# Mutating a nanobody against a RelE family protein

The surface this nanobody covers is largely helical, a stretch of hydrophobic side chains with acidic and polar residues along its edges. It belongs to the target, a bacterial protein from a RelE family toxin-antitoxin system. All structures and binding effects described here come from computation, and none from measurement.

Target sequence: MNKDYEIHYLPLFQDDLMKTVYYISNILENPDAALKLVDDVEKVILKRSQNPLSFEPFRSKHKRKHSYYRIYIRNYVIFYVVIGNVMEVRRFLYNKRDISEYL

Starting nanobody: QVQLQESGGGLVQAGGSLRLSCAASGFTFSDADMGWYRQAPGKEREFVAAIFVIGVILYADSVKGRFTISRDNAKNTVYLQMNSLKPEDTAVYYCAARELVDGDYLVYWGQGTQVTVSS

This is the structural model for those sequences.
Amino acid sequence: MNKDYEIHYLPLFQDDLMKTVYYISNILENPDAALKLVDDVEKVILKRSQNPLSFEPFRSKHKRKHSYYRIYIRNYVIFYVVIGNVMEVRRFLYNKRDISEYL
Amino acid sequence: QVQLQESGGGLVQAGGSLRLSCAASGFTFSDADMGWYRQAPGKEREFVAAIFVIGVILYADSVKGRFTISRDNAKNTVYLQMNSLKPEDTAVYYCAARELVDGDYLVYWGQGTQVTVSS
């Protein structure tokens, strides 16, 4: 039995990422950098999906139904949970000091 | 064997609309980023629109508000709705697919469909 994880993206993650991509592409007028960011995000998520539970969970004081896990990429952090065989990608946040309010 | 087949091109008056389709086979469509590019005579191929697996959509500035990309994973098809067409939209339109395999993108191209916008 193969244990392959399906990747599901929450709408909130998609919205988080789209805001950053829009900013880089349209406000900073650098669509190549925006495209590169999307490429890198796809790559790190797919790579993590091969073994999403082998990393240390994010420690949080908030009560959560599922442990949160992190992927660091450039100045951003991606948060995900694992539910059965699903890697559910939940947030894409700028890595600043008080990001727990957005989880 | 990967195949991308564009359709829906043709001749249209300025201000008109066309809908391009690209039927895909030979790869896992739902895992691929899909896009549209165009090439006018004497110019380099240029980006038009993309719809990514992760849900991001990008448009070139020249088509924002007029063109809409969408995909139907059940039909393995990507679409480009083109409204308010202008003569400068005249080009061969190419469907493109990118599949991320083992950390590398594999890129596939369609044969292209001609769009001609008359004034």

Numbering is sequential along each chain and follows no antibody scheme. In the starting model, the binder's CDR2 lies across target Leu17, Met18, Val21, Leu35 and Val38, while CDR3 meets target Asp39, Glu42, Lys43 and Leu46. Each mutant is made from the running best and compared with it.

## 1. Ile54Leu

Binding-wise, the Ile54Leu mutant is predicted to be improved. In CDR2, isoleucine rests against target Tyr9, Leu17, Val38 and Glu42 and makes a backbone hydrogen bond to Gln14. Leucine trades Val38 for Val41 and keeps the rest. It branches one carbon farther from the backbone, which probably suits the shape of this pocket. Ile54Leu is carried forward.

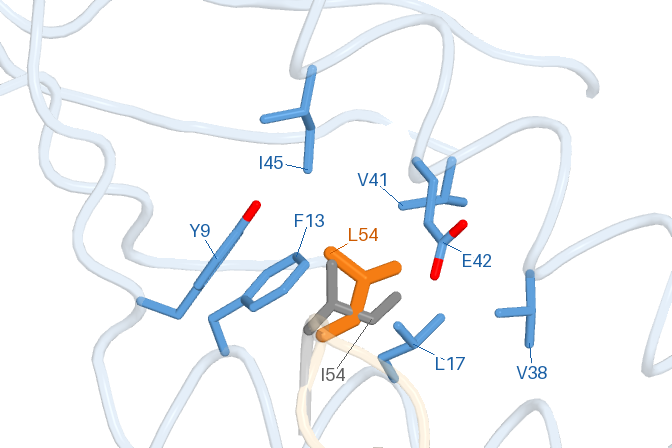
Ile54Leu, with the old side chain gray, the new one orange, and target residues including Tyr9, Leu17, Val38 and Val41 blue. Throughout, dashed lines are the polar contacts of just the one model drawn; the description keeps to bonds found in a majority of the models.

## 2. Leu58Ile

The Leu58Ile mutant is computed to bind the target more tightly than the running best. Leucine at this CDR2 position touches target Val21, whereas isoleucine also reaches Pro31, Ala34 and Leu35. Elsewhere, binder Phe47 gains contact with target Leu35, binder Val56 with Val38, and binder Asp61 with Pro31. The broader packing apparently outweighs a lost hydrogen bond between binder Lys64 and target Asn26. Leu58Ile joins the running best.

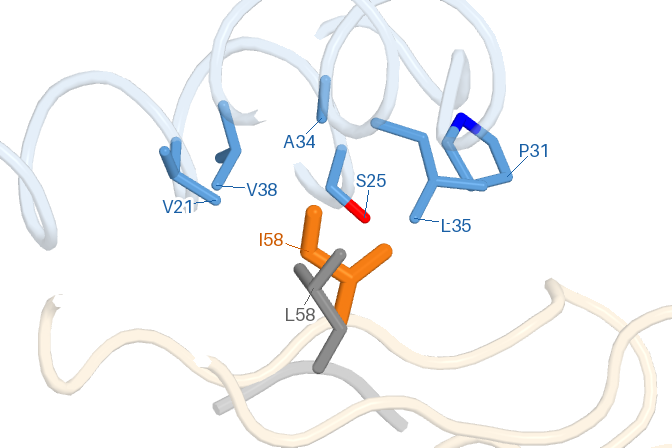
Leu58Ile among target Val21, Pro31, Ala34 and Leu35.

## 3. Arg98Asn

It seems that Arg98Asn, placed in the running best, is unfavorable to predicted binding. The CDR3 arginine forms salt bridges with target Asp39 and Glu42, while the short, neutral asparagine holds no lasting contact. Binder Asp33 now lies near the like-charged target Asp39, and binder Val56 leaves target Val38. This acidic edge probably needs a positive charge with long reach, so Arg98 stays.

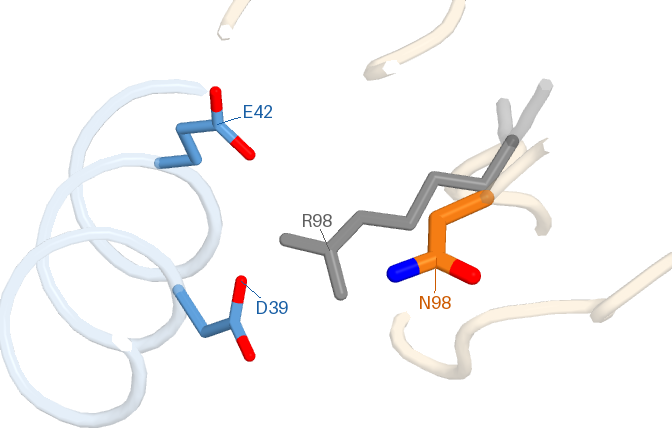
Arg98Asn beside target Asp39 and Glu42.

## 4. Leu54Phe

Leu54Phe is worth a look, because it greatly impairs modelled binding. The ring keeps target Tyr9, Leu17, Glu42 and the backbone bond to Gln14, and meets Phe13 and Val38 in place of Val41. However, binder Val56 loses target Val38, binder Ile58 loses Pro31, and binder Tyr105 loses its hydrogen bond to the Asp39 backbone. Fitting the ring may come at the expense of the surrounding interface. Leucine is retained.

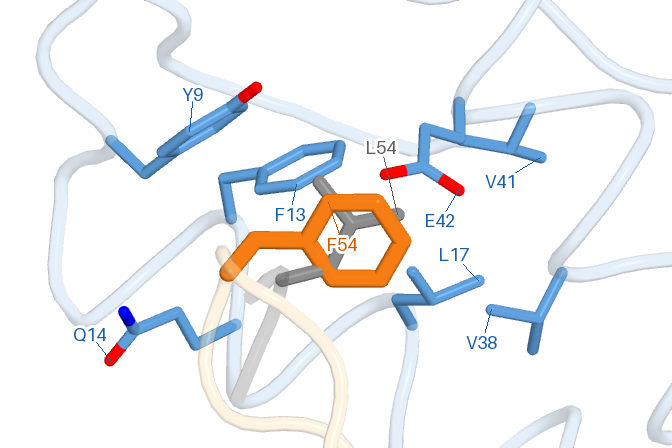
Leu54Phe with target Tyr9, Phe13, Leu17, Val38 and Val41.

## 5. Leu54Trp

For binding, the Leu54Trp mutant is predicted to be severely impaired. Leucine sits among target Tyr9, Leu17, Val41 and Glu42, but with tryptophan the nanobody cannot be placed reliably, so there are no new contacts to read. Together with phenylalanine, this suggests a pocket too tight for aromatic bulk. The mutation is dropped.

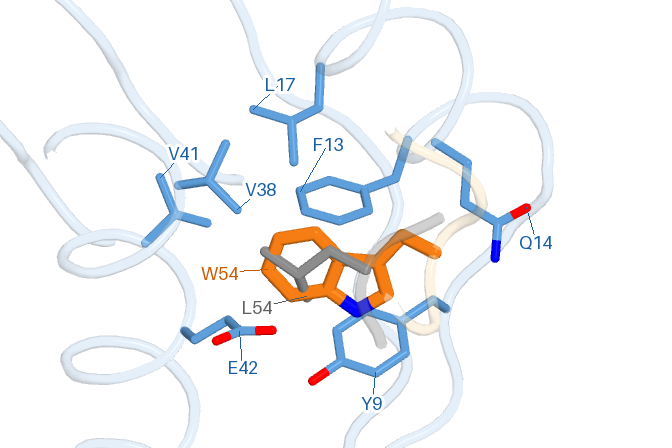
Leu54Trp with target Tyr9, Leu17, Val41 and Glu42.

## 6. Val56Ala

The Val56Ala mutant is expected to bind about as tightly as the running best. Valine in CDR2 lies against target Leu17, Met18 and Val38, and alanine touches Val21 instead. The hydrogen bonds from the binder's Leu54 backbone to target Gln14 and from binder Tyr105 to the target's Asp39 backbone also disappear. The contacts do not explain why these losses cost so little. Val56 remains.

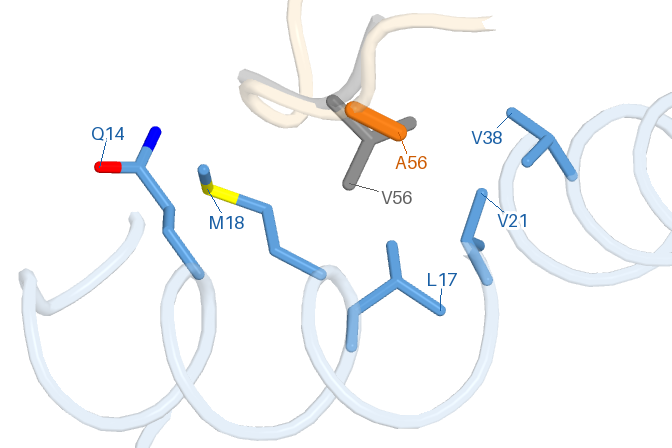
Val56Ala near target Leu17, Met18, Val21 and Val38.

## 7. Asp33Tyr

Placed in the running best, Asp33Tyr appears highly unfavorable to computed binding. This CDR1 aspartate sits close to target Glu42, a pairing of like charges that tyrosine would remove. Yet the mutant yields no dependable bound arrangement. The ring may be too large for the site, though no contacts are available to confirm that. Asp33 is kept.

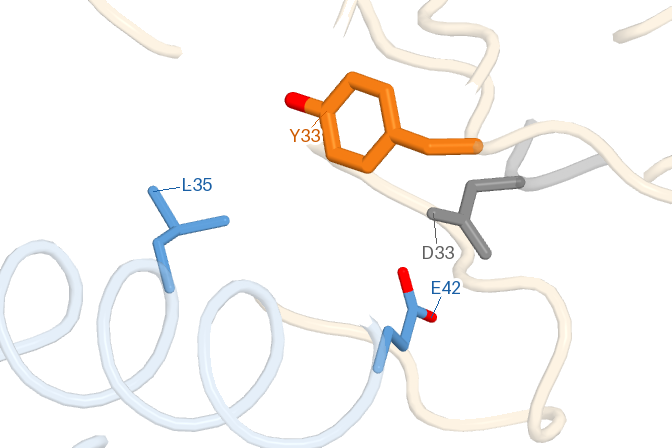
Asp33Tyr with target Leu35 and Glu42.

## 8. Leu100Phe

Leu100Phe merits a note, because it hardly moves predicted binding. The CDR3 leucine leans on target Glu42, Lys43 and Leu46, while phenylalanine shifts along the helix to Leu46 and Lys47. Binder Leu54 loses target Val41, and binder Tyr105 loses its packing and hydrogen bond with target Asp39. Position 100 seems to accept either hydrophobic shape, perhaps because the ring's new contact offsets those losses. The running best is unchanged.

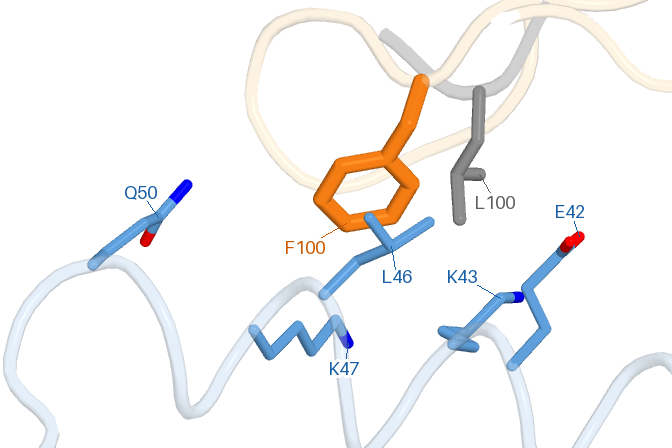
Leu100Phe alongside target Glu42, Lys43, Leu46 and Lys47.

## 9. Val56Asp

In terms of binding, the Val56Asp mutant is modelled as far worse. Valine faces the nonpolar side chains of target Leu17, Met18 and Val38, and with aspartate no trustworthy complex emerges. Since alanine is tolerated here, the likely problem is the cost of stripping water from a carboxylate and burying it against a greasy surface. Valine stays.

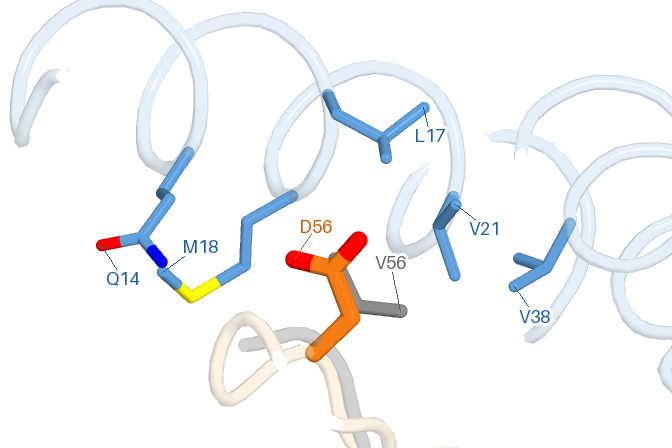
Val56Asp laid onto the earlier design's pose, near target Leu17, Met18, Val21 and Val38.

## 10. Ile58Val

The Ile58Val mutant is predicted to bind less tightly than the running best. Isoleucine spans target Val21, Pro31, Ala34 and Leu35, but valine, shorter by a methylene, keeps only Leu35. Leucine has the same size as isoleucine and valine the same branching, and both do worse, so the site probably rewards the two features together. Ile58 is retained.

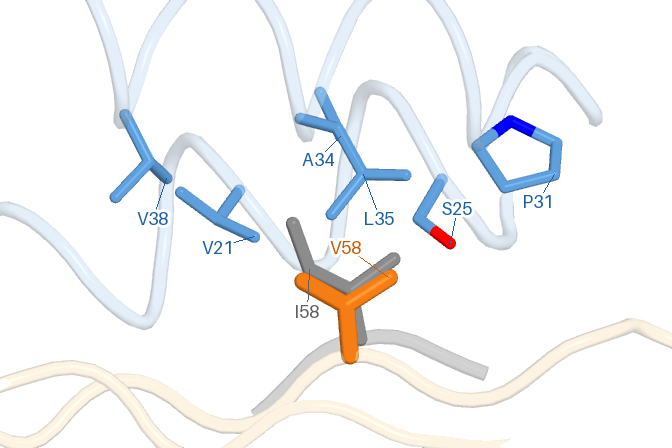
Ile58Val among target Val21, Pro31, Ala34 and Leu35.

## 11. Phe52Asn

It seems that Phe52Asn is strongly unfavorable to modelled binding. The CDR2 phenylalanine covers target Leu35 and Val38, and with asparagine the nanobody's position on the target becomes uncertain. A small polar amide presumably cannot replace the broad nonpolar face that the ring offers these residues. The mutation is set aside.

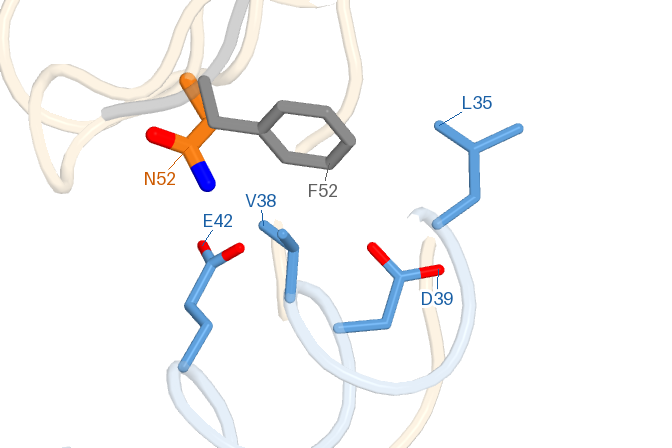
Phe52Asn with target Leu35, Val38, Asp39 and Glu42.

## 12. Asp33Lys

Asp33Lys deserves a look, because it weakens predicted binding. Lysine replaces the like-charge pairing near target Glu42 with a salt bridge to Asp39, and binder Phe52 also gains contact with Asp39. Meanwhile, binder Leu54 loses target Leu17, Val41 and its backbone hydrogen bond to Gln14. The new charge pair apparently does not repay the poorer seating of CDR2. Asp33 stays.

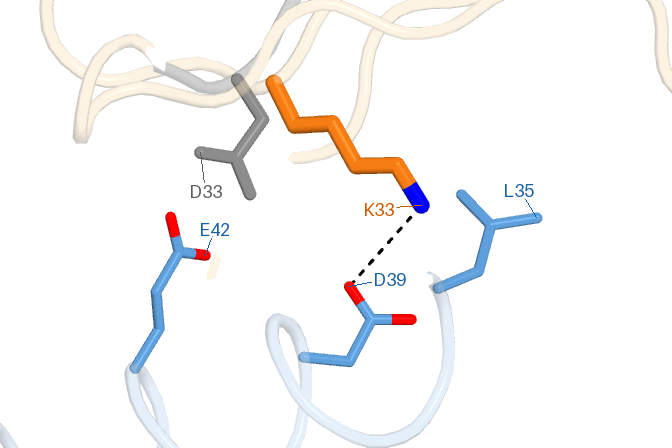
Asp33Lys near target Leu35, Asp39 and Glu42.

## 13. Tyr105Lys

Binding-wise, the Tyr105Lys mutant is computed to be greatly impaired. The CDR3 tyrosine lies on target Asp39 and Lys43 and hydrogen-bonds to Glu42 and the Asp39 backbone. Lysine holds only Asp39, through packing and a salt bridge.

Binder Arg98 and Leu100 both lose target Glu42, binder Val56 loses Val38, and binder Asp33 comes near the like-charged Asp39. The ring and hydroxyl probably organize this region in a way that a flexible positive side chain cannot. Tyr105 is kept.

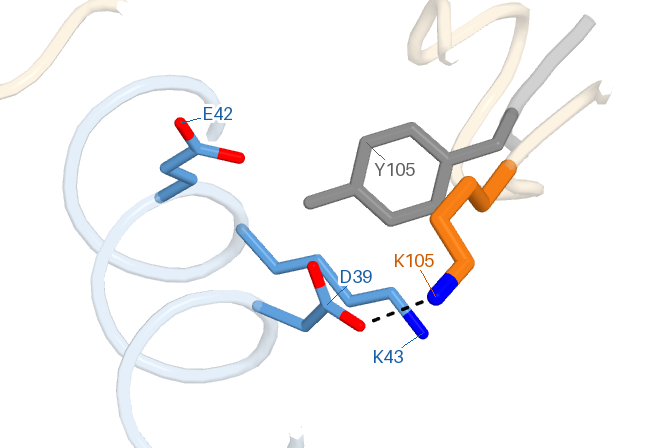
Tyr105Lys beside target Asp39, Glu42 and Lys43.

## 14. Ile57Trp

The Ile57Trp mutant is expected to bind more tightly than the running best. Isoleucine at this CDR2 position only grazes target Val21, whereas tryptophan settles against Met18. Aromatic rings pair well with methionine's polarizable, sulfur-containing side chain, and this plausibly outweighs the lost hydrogen bond from binder Tyr105 to the target's Asp39 backbone. Ile57Trp is carried forward.

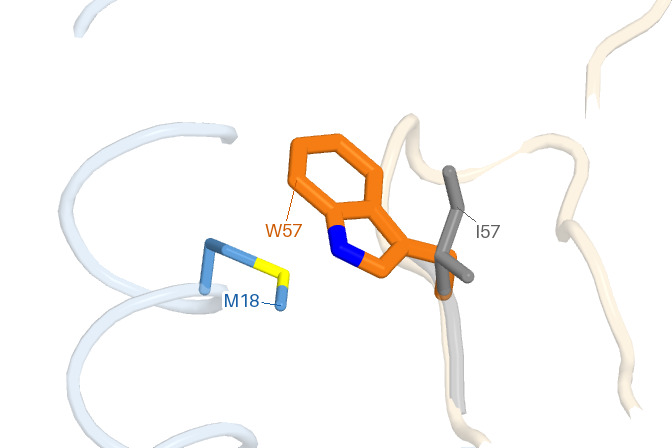
Ile57Trp next to target Met18.

## 15. Tyr59Arg

Introduced into the running best, Tyr59Arg looks unfavorable to predicted binding. The CDR2 tyrosine makes glancing contact with target Ser25 and Pro31, and arginine just brushes Pro31. Framework Lys64 of the binder loses a hydrogen bond to the target's Ser25 backbone. The effect may therefore be indirect, with tyrosine helping to position the nearby framework. Tyr59 remains.

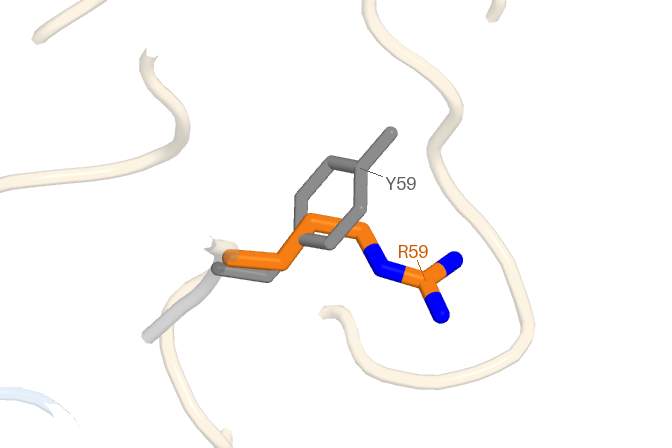
Tyr59Arg, with no target residue close enough to be drawn.

## 16. Leu54Glu

Leu54Glu is worth noting, because it sharply reduces computed binding. The nanobody adopts a different pose. Where leucine sits among target Tyr9, Leu17, Val41 and Glu42, glutamate instead touches Ile24, forms a salt bridge with Arg74 and hydrogen-bonds to Tyr76. The original pocket, mostly nonpolar and bordered by an acid, probably rejects a negative charge. Leucine stays.

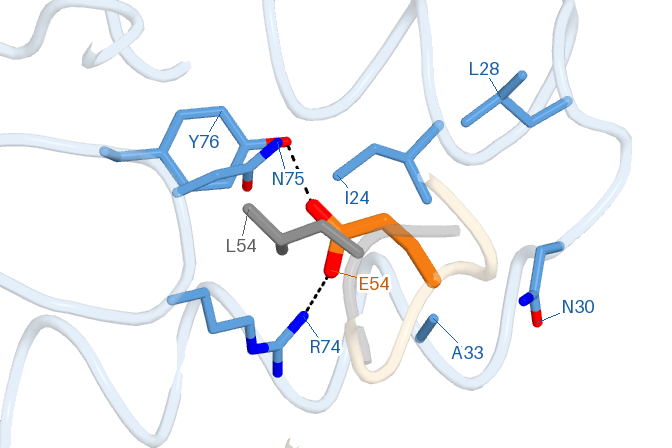
Leu54Glu with the old binder laid onto the new pose, near target Ile24, Arg74 and Tyr76.

## 17. Val53Ile

As for binding, the Val53Ile mutant is predicted to be essentially unchanged. Valine and isoleucine at this CDR2 position both merely skim target Tyr9, Gln14 and Glu42. The extra carbon appears to find no useful surface, and Val53 is retained.

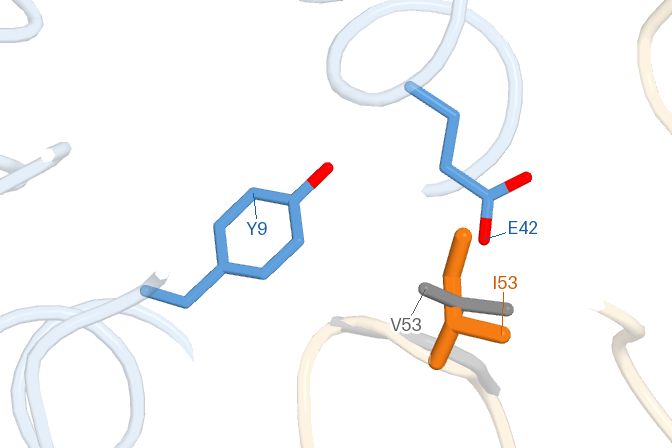
Val53Ile near target Tyr9 and Glu42.

## The overall best design

The best design is Ile54Leu + Ile57Trp + Leu58Ile, with every mutation in CDR2. It is predicted to bind far better than the starting nanobody, and its interface is modelled with confidence.

Final nanobody: QVQLQESGGGLVQAGGSLRLSCAASGFTFSDADMGWYRQAPGKEREFVAAIFVLGVWIYADSVKGRFTISRDNAKNTVYLQMNSLKPEDTAVYYCAARELVDGDYLVYWGQGTQVTVSS

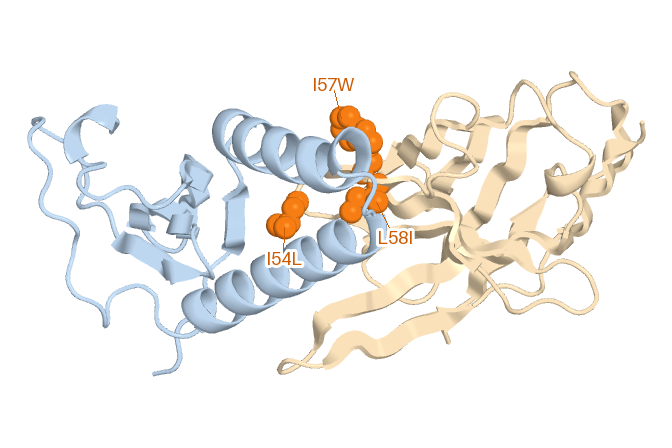
The whole final complex, with the target pale blue, the binder pale orange, and side chains that differ from the start as orange spheres.

## What this target wants from a binder

The predictions favor closely fitted hydrophobic side chains in CDR2. Binder position 54 does best with leucine, between target Tyr9, Leu17 and Val41, and position 58 with isoleucine, across target Val21, Pro31, Ala34 and Leu35. Aromatic rings suit position 52, over target Leu35 and Val38, and position 57, against target Met18. Position 56 accepts a small nonpolar residue, either valine or alanine.

At the acidic edge formed by target Asp39 and Glu42, the models favor binder Arg98 for salt bridges and Tyr105 for combined packing and hydrogen bonding. Binder position 100 takes leucine or phenylalanine, and position 53 valine or isoleucine. Binder Asp33 and Tyr59 do better than the replacements tried, despite their unpromising direct contacts.

The predictions argue against aromatic bulk at 54, negative charge at 54 or 56, a shorter side chain at 58, and a small polar residue at 52 or 98. They also disfavor lysine at 33 or 105, where a new salt bridge to target Asp39 comes with lost packing and hydrogen bonds.